Researcher: The surface this antibody Fv covers is a largely helical face of a YCII-related domain-containing protein, with adjoining strands and loops.

The target sequence is MTKQQFFFRLIPPRPTFAEDMDDDEQELMRQHITYMGEYFEAGTVLAYGPVQDPDGWFGIALLEVLHHDEAVQFAENDPTVLAGLNSYSIAPMHIAAARGFRAEPSA

The starting Fv is VH: DVQLVESGGGLVQPGGSRKLSCAASGFDFSDYSMHWVRQAPEKGLEWVAYIMLFFNWKYYADTVKGRFTISRDNPKNTLFLQMTSLRSEDTAMYYCAREGSAYQGPYGNLGVWGAGTTVTVSS VL: DIQLTQSPASLAVSLGQRVTISCRASESLKGHINNYLQWYQQKPGQPPKLLIYAASRLHSGVPARFSGSGSGTDFSLNIHPVEEDDIAMYFCQQGFKWPLTFGGGTKLEIK

This is the structural model for those sequences.
Amino acid sequence: MTKQQFFFRLIPPRPTFAEDMDDDEQELMRQHITYMGEYFEAGTVLAYGPVQDPDGWFGIALLEVLHHDEAVQFAENDPTVLAGLNSYSIAPMHIAAARGFRAEPSA
Amino acid sequence: DVQLVESGGGLVQPGGSRKLSCAASGFDFSDYSMHWVRQAPEKGLEWVAYIMLFFNWKYYADTVKGRFTISRDNPKNTLFLQMTSLRSEDTAMYYCAREGSAYQGPYGNLGVWGAGTTVTVSS
Amino acid sequence: DIQLTQSPASLAVSLGQRVTISCRASESLKGHINNYLQWYQQKPGQPPKLLIYAASRLHSGVPARFSGSGSGTDFSLNIHPVEEDDIAMYFCQQGFKWPLTFGGGTKLEIK
Repeated sequence: MTKQQFFFRLIPPRPTFAEDMDDDEQELMRQHITYMGEYFEAGTVLAYGPVQDPDGWFGIALLEVLHHDEAVQFAENDPTVLAGLNSYSIAPMHIAAARGFRAEPSA
Repeated sequence: DVQLVESGGGLVQPGGSRKLSCAASGFDFSDYSMHWVRQAPEKGLEWVAYIMLFFNWKYYADTVKGRFTISRDNPKNTLFLQMTSLRSEDTAMYYCAREGSAYQGPYGNLGVWGAGTTVTVSS
Repeated sequence: DIQLTQSPASLAVSLGQRVTISCRASESLKGHINNYLQWYQQKPGQPPKLLIYAASRLHSGVPARFSGSGSGTDFSLNIHPVEEDDIAMYFCQQGFKWPLTFGGGTKLEIK
């Protein structure tokens, strides 16, 4: 079976979210970052991070999974989505090319 | 070489203020979340504050919330801790510490530490 | 807050023996895949030094005689064989929830 790629967008509850999160929202976002990092190490997430948009920050991830329903399950299991804080969208994607990301310099 | 160097400690009276600095070198400072951790004499470690590499989101221990402010100046490779309304229980060695890169998993692991700077709050 | 309880508080062993230090968390430190528990060594007058992260992963430059194990609420640091250079305090630390918290420490001495 051939893996497929999906574009995952994490949609914050308000345009000012990056500047005005309360303590509970901050803790959920920390859990989100942990979730993404775990699945990045596992290979499910190919790339992830925040996007600085003039109309507000949002998050993205590029997913590689076997089926569309696995991408949906990944999104639904995001701690912020489970808690009802953030919403999401998912779209199929063809990655035409990718360049290696820079590595941390060794000492 | 990767290095963190704290400065700005010293003796201060209760209710006073201090600004600690942490100079970073040997790595791309803007790619890392940073922490302050303190240790009172002959005591364990207490996490104090955190500033995220993205958005400069800031988190504080309840014991310092409202009195301490963490900040960073990425062009100058410098982390700060502004301390106000100091109390005797704030007496400690203050360390700055670098968290592991977000690209390698955000475990809250503190892989690089400075040698620390001492703040003594005494009447 | 997540409390970390280390045991023993101190111990003394002969060179070459095995040491096991325990850390118990007041709630699970397991995410979806990994455990968010670190181990540090601290010698007098020095900052802490990271040994183990994510329960069992050896930090760069740390000798292979250090290892970590455990999951959920119960974790261990193992040192084998113990060398003179290992005289230090050892702390566990959780990175799972704010605030980050440390164990009370374990003092290791050589007989």

Modeller: All structures and binding changes here are computational predictions, not observations. H: and L: mark heavy- and light-chain residues, numbered sequentially along each chain; unprefixed residues are the target's. Each design is compared with the parent, the best so far.

Researcher: Is H:W57S, in CDR-H2, a gain or a loss for binding?

Modeller: A predicted loss. The tryptophan lies against A18, M21 and M29 and hydrogen-bonds to the A18 backbone. Serine bonds to Q26 instead, but is probably too small to cover that nonpolar patch.

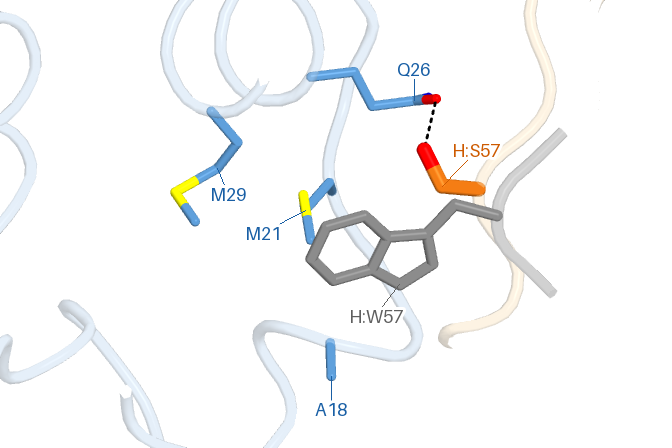
H:W57S near A18, M21, Q26 and M29, with the old side chain gray, the new one orange and target residues blue. These views use one predicted model apiece and draw its polar contacts as dashes; the discussion ignores those that don't recur across predictions.

Researcher: Is the binder improved by L:H32F with L:N34K, in CDR-L1?

Modeller: It appears so in the prediction, and this becomes the parent. Phenylalanine keeps histidine's backbone hydrogen bond to E38 and its Y35 contact, trading Y39 for T34, E38 and P79. Lysine rests against E38 and adds a backbone hydrogen bond where asparagine only grazed it. Either change could be responsible.

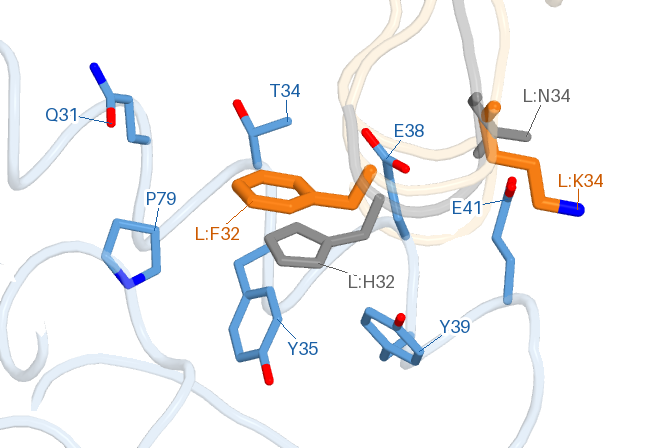
L:H32F and L:N34K with T34, Y35, E38, Y39 and P79.

Researcher: True or false: H:Y103W with H:P106K, in CDR-H3, would outperform the parent.

Modeller: False; it is predicted to underperform badly. Tyrosine contacts F40, R102 and A103 and bonds to the R102 backbone, whereas tryptophan shifts to F101 and E104. Proline sits on T34, G37 and E38, while lysine finds no lasting partner. Both losses may matter.

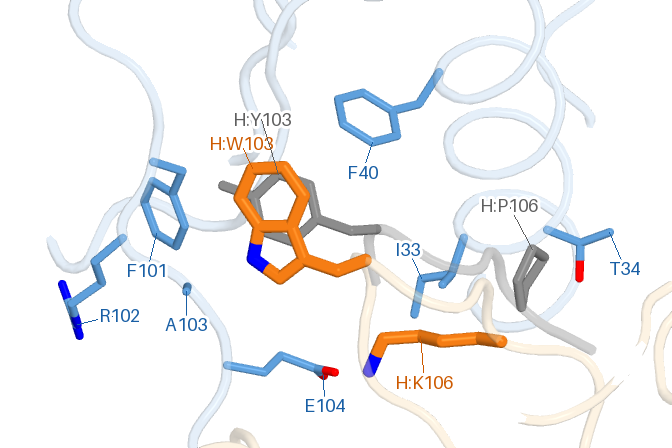
H:Y103W and H:P106K with T34, F40, F101, R102 and E104.

Researcher: What does L:R57Q, in CDR-L2, do to complex formation?

Modeller: It is predicted to leave it about the same, so the parent stays. Arginine's salt bridge to E41 gives way to a glancing contact, suggesting that this charge pair adds little.

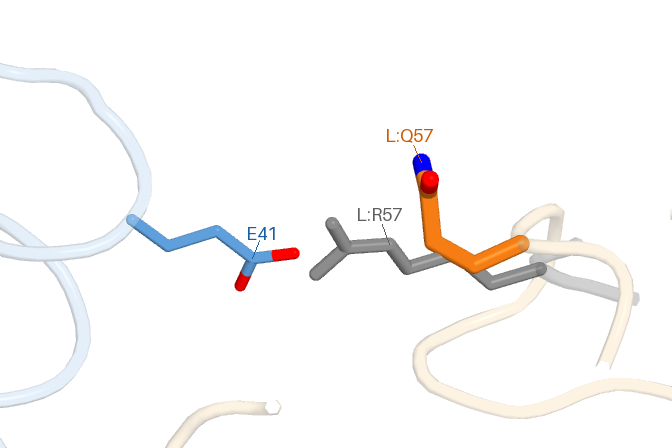
L:R57Q beside E41.

Researcher: Does H:F54R with H:F55Y make the binder stickier?

Modeller: No, far less sticky in the model. Both CDR-H2 phenylalanines lie on P50, and H:F55 also meets A18 and the target's W57. A charge and a hydroxyl may suit this nonpolar patch poorly, but the variant cannot be placed reliably, so its contacts are unknown.

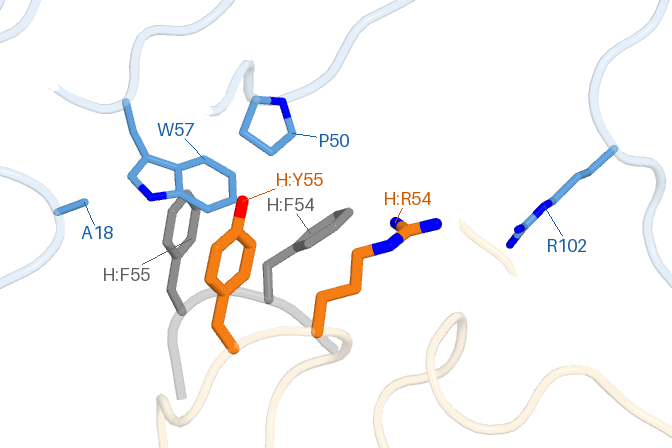
H:F54R and H:F55Y laid onto the parent's pose, near A18, P50, W57 and R102.

Researcher: Is H:W57Y with H:S101K a stronger binder than the parent, or a weaker one?

Modeller: A much weaker one, as predicted. In this parent the tryptophan spans M21, Q26, M29 and I33; tyrosine retains only M21. In CDR-H3, a serine that skims E104 becomes a lysine close to the positive R102. Lost packing and repulsion could both contribute.

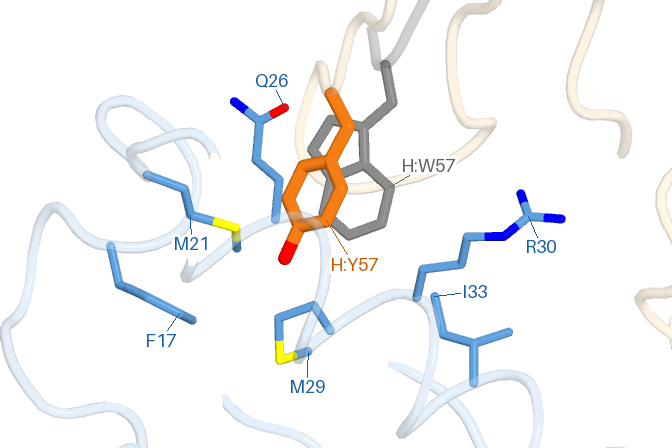
H:W57Y with M21, Q26, M29 and I33.

Researcher: Would you call L:G31N, in CDR-L1, a gain or a loss?

Modeller: A large predicted loss. Glycine hardly reaches E38, and the variant has no dependable pose, so contacts cannot explain it. Perhaps the loop needs glycine's small size or backbone freedom.

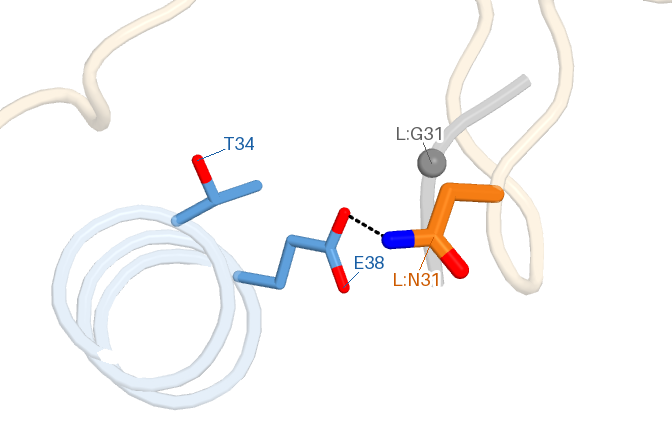
L:G31N near T34 and E38.

Researcher: Does H:Q104E with L:K34F improve the binder?

Modeller: It appears not; modelled binding worsens. The CDR-H3 glutamine leans on the target's E104, a contact glutamate loses, possibly through repulsion. Phenylalanine keeps lysine's E38 contacts and adds E41, but removes a positive charge beside two acids. Their effects cannot be separated.

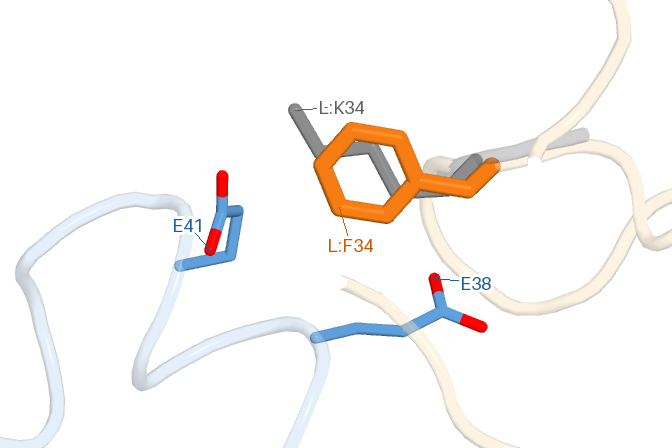
L:K34F with E38 and E41.

Researcher: True or false: L:F32V would beat the parent.

Modeller: False; it is expected to fall far short. Valine holds on to E38 and touches Y39, but gives up T34, Y35 and P79. This lone change suggests that the ring's broad reach matters.

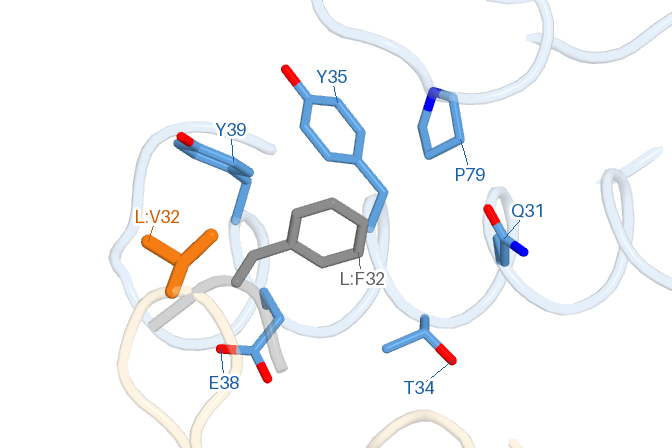
L:F32V with T34, Y35, E38, Y39 and P79.

Researcher: How does H:G105P, in CDR-H3, affect complex formation?

Modeller: Complex formation is predicted to be favoured, making this the new parent. Glycine has no persistent contact, whereas proline nestles against G37, F40 and E41. It probably fills space along the helix and may also stiffen the loop.

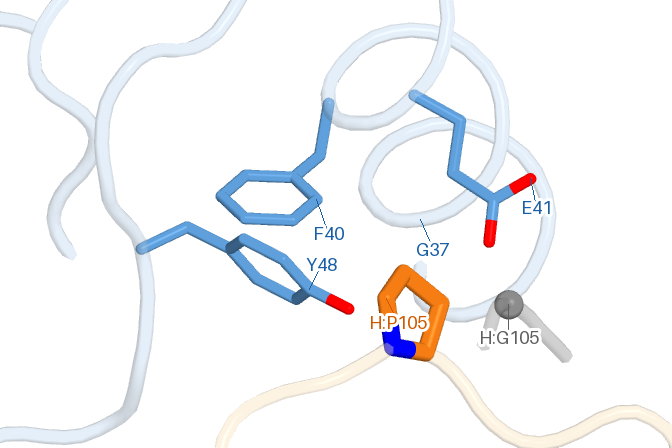
H:G105P with G37, F40, E41 and Y48.

Researcher: Is the binder stickier with H:Q104F and H:G108W, both in CDR-H3?

Modeller: No, it is predicted to be less sticky. Phenylalanine reaches Y48 where glutamine now just brushes F40. Tryptophan, replacing a glycine with no steady contact, meets R30 and I33 and hydrogen-bonds to T34. However, H:P105 loses F40 and H:V2 loses the target's P105 and S106, so the added bulk may displace existing contacts.

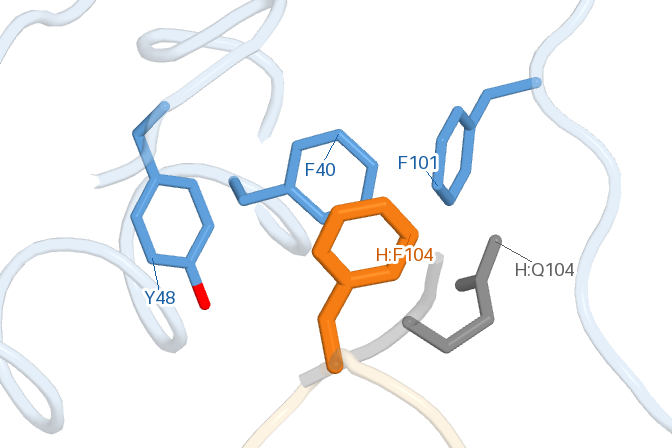
H:Q104F with F40, Y48 and F101.

Researcher: Which describes H:R98K with H:G111L, at the ends of CDR-H3: stronger or weaker?

Modeller: Weaker, by prediction. Arginine forms a salt bridge with E104 that lysine does not sustain, perhaps because it is shorter. Glycine only grazes A107, and leucine gains nothing there. Neither change is isolated.

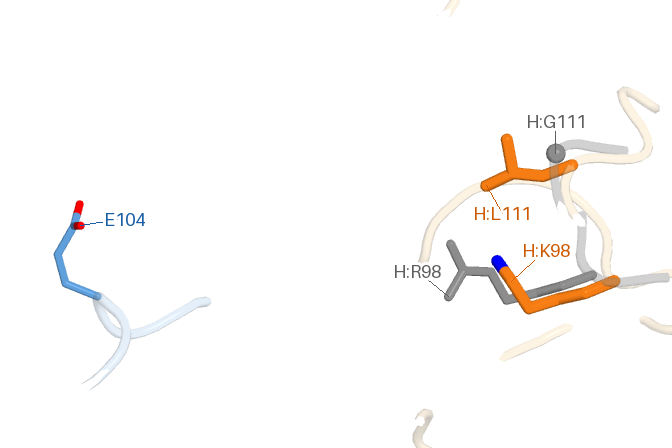
H:R98K and H:G111L with E104.

Researcher: Gain or loss for L:K34F with L:R57K?

Modeller: A loss, the model suggests. Phenylalanine again keeps E38 and adds E41, while the new lysine drops arginine's bridge to E41. Since L:R57Q loses that bridge harmlessly, suspicion falls on L:K34F, though it never appears alone.

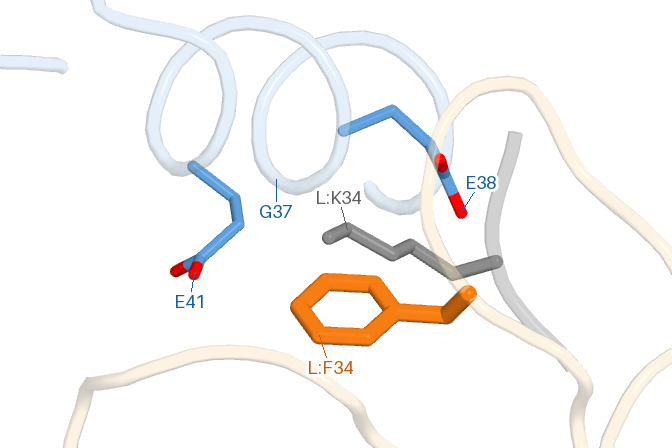
L:K34F with G37, E38 and E41.

Researcher: Is the binder improved by H:P105L with L:R57K?

Modeller: It appears not; predicted binding worsens sharply. Leucine keeps G37 and E41 but swaps F40 for E38, and lacks proline's backbone constraint. This time lysine preserves the E41 bridge, so losing proline is the likelier cause, though unproven.

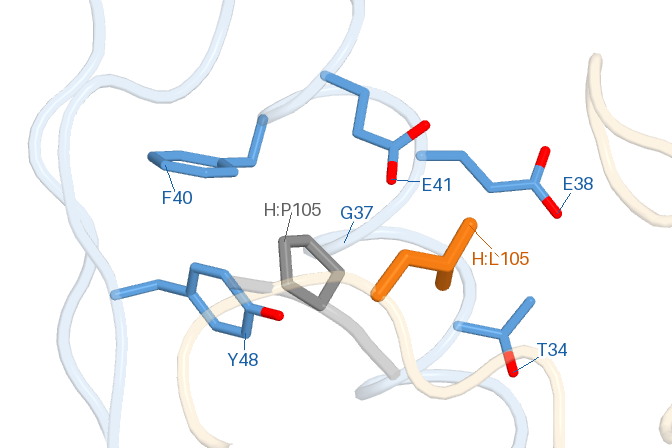
H:P105L with G37, E38, F40 and E41.

Researcher: Which design is best overall?

Modeller: The one carrying L:H32F, L:N34K and H:G105P. It is predicted to bind far better than the start, with a confidently modelled interface.

Its sequence is VH: DVQLVESGGGLVQPGGSRKLSCAASGFDFSDYSMHWVRQAPEKGLEWVAYIMLFFNWKYYADTVKGRFTISRDNPKNTLFLQMTSLRSEDTAMYYCAREGSAYQPPYGNLGVWGAGTTVTVSS VL: DIQLTQSPASLAVSLGQRVTISCRASESLKGFIKNYLQWYQQKPGQPPKLLIYAASRLHSGVPARFSGSGSGTDFSLNIHPVEEDDIAMYFCQQGFKWPLTFGGGTKLEIK

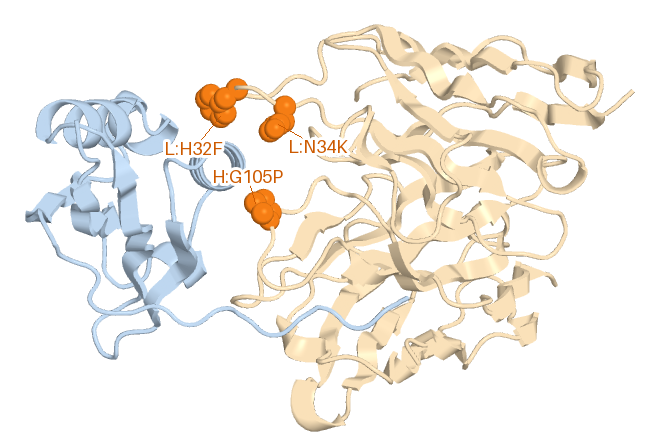
The whole final complex, with the target pale blue, the binder pale orange and side chains differing from the start as orange spheres.

Researcher: What does this target want from a binder?

Modeller: The predictions favour close packing along the helix from T34 to E41: phenylalanine at L:32, proline at H:105, and hydrogen bonds to E38 from L:Y36 and the CDR-L1 backbone. They also favour glycine at L:31 and tryptophan at H:57, over A18 and M21.

Paired changes give more tentative support to phenylalanines at H:54 and H:55 over P50, lysine at L:34, H:Y103 and H:P106 in CDR-H3, and arginine at H:98 facing E104. The salt bridge from L:R57 looks dispensable.

The predictions argue against shrinking the aromatic contacts and, less firmly, against placing like charges near R102 or E104 or crowding CDR-H3 with large rings, even when these make new contacts.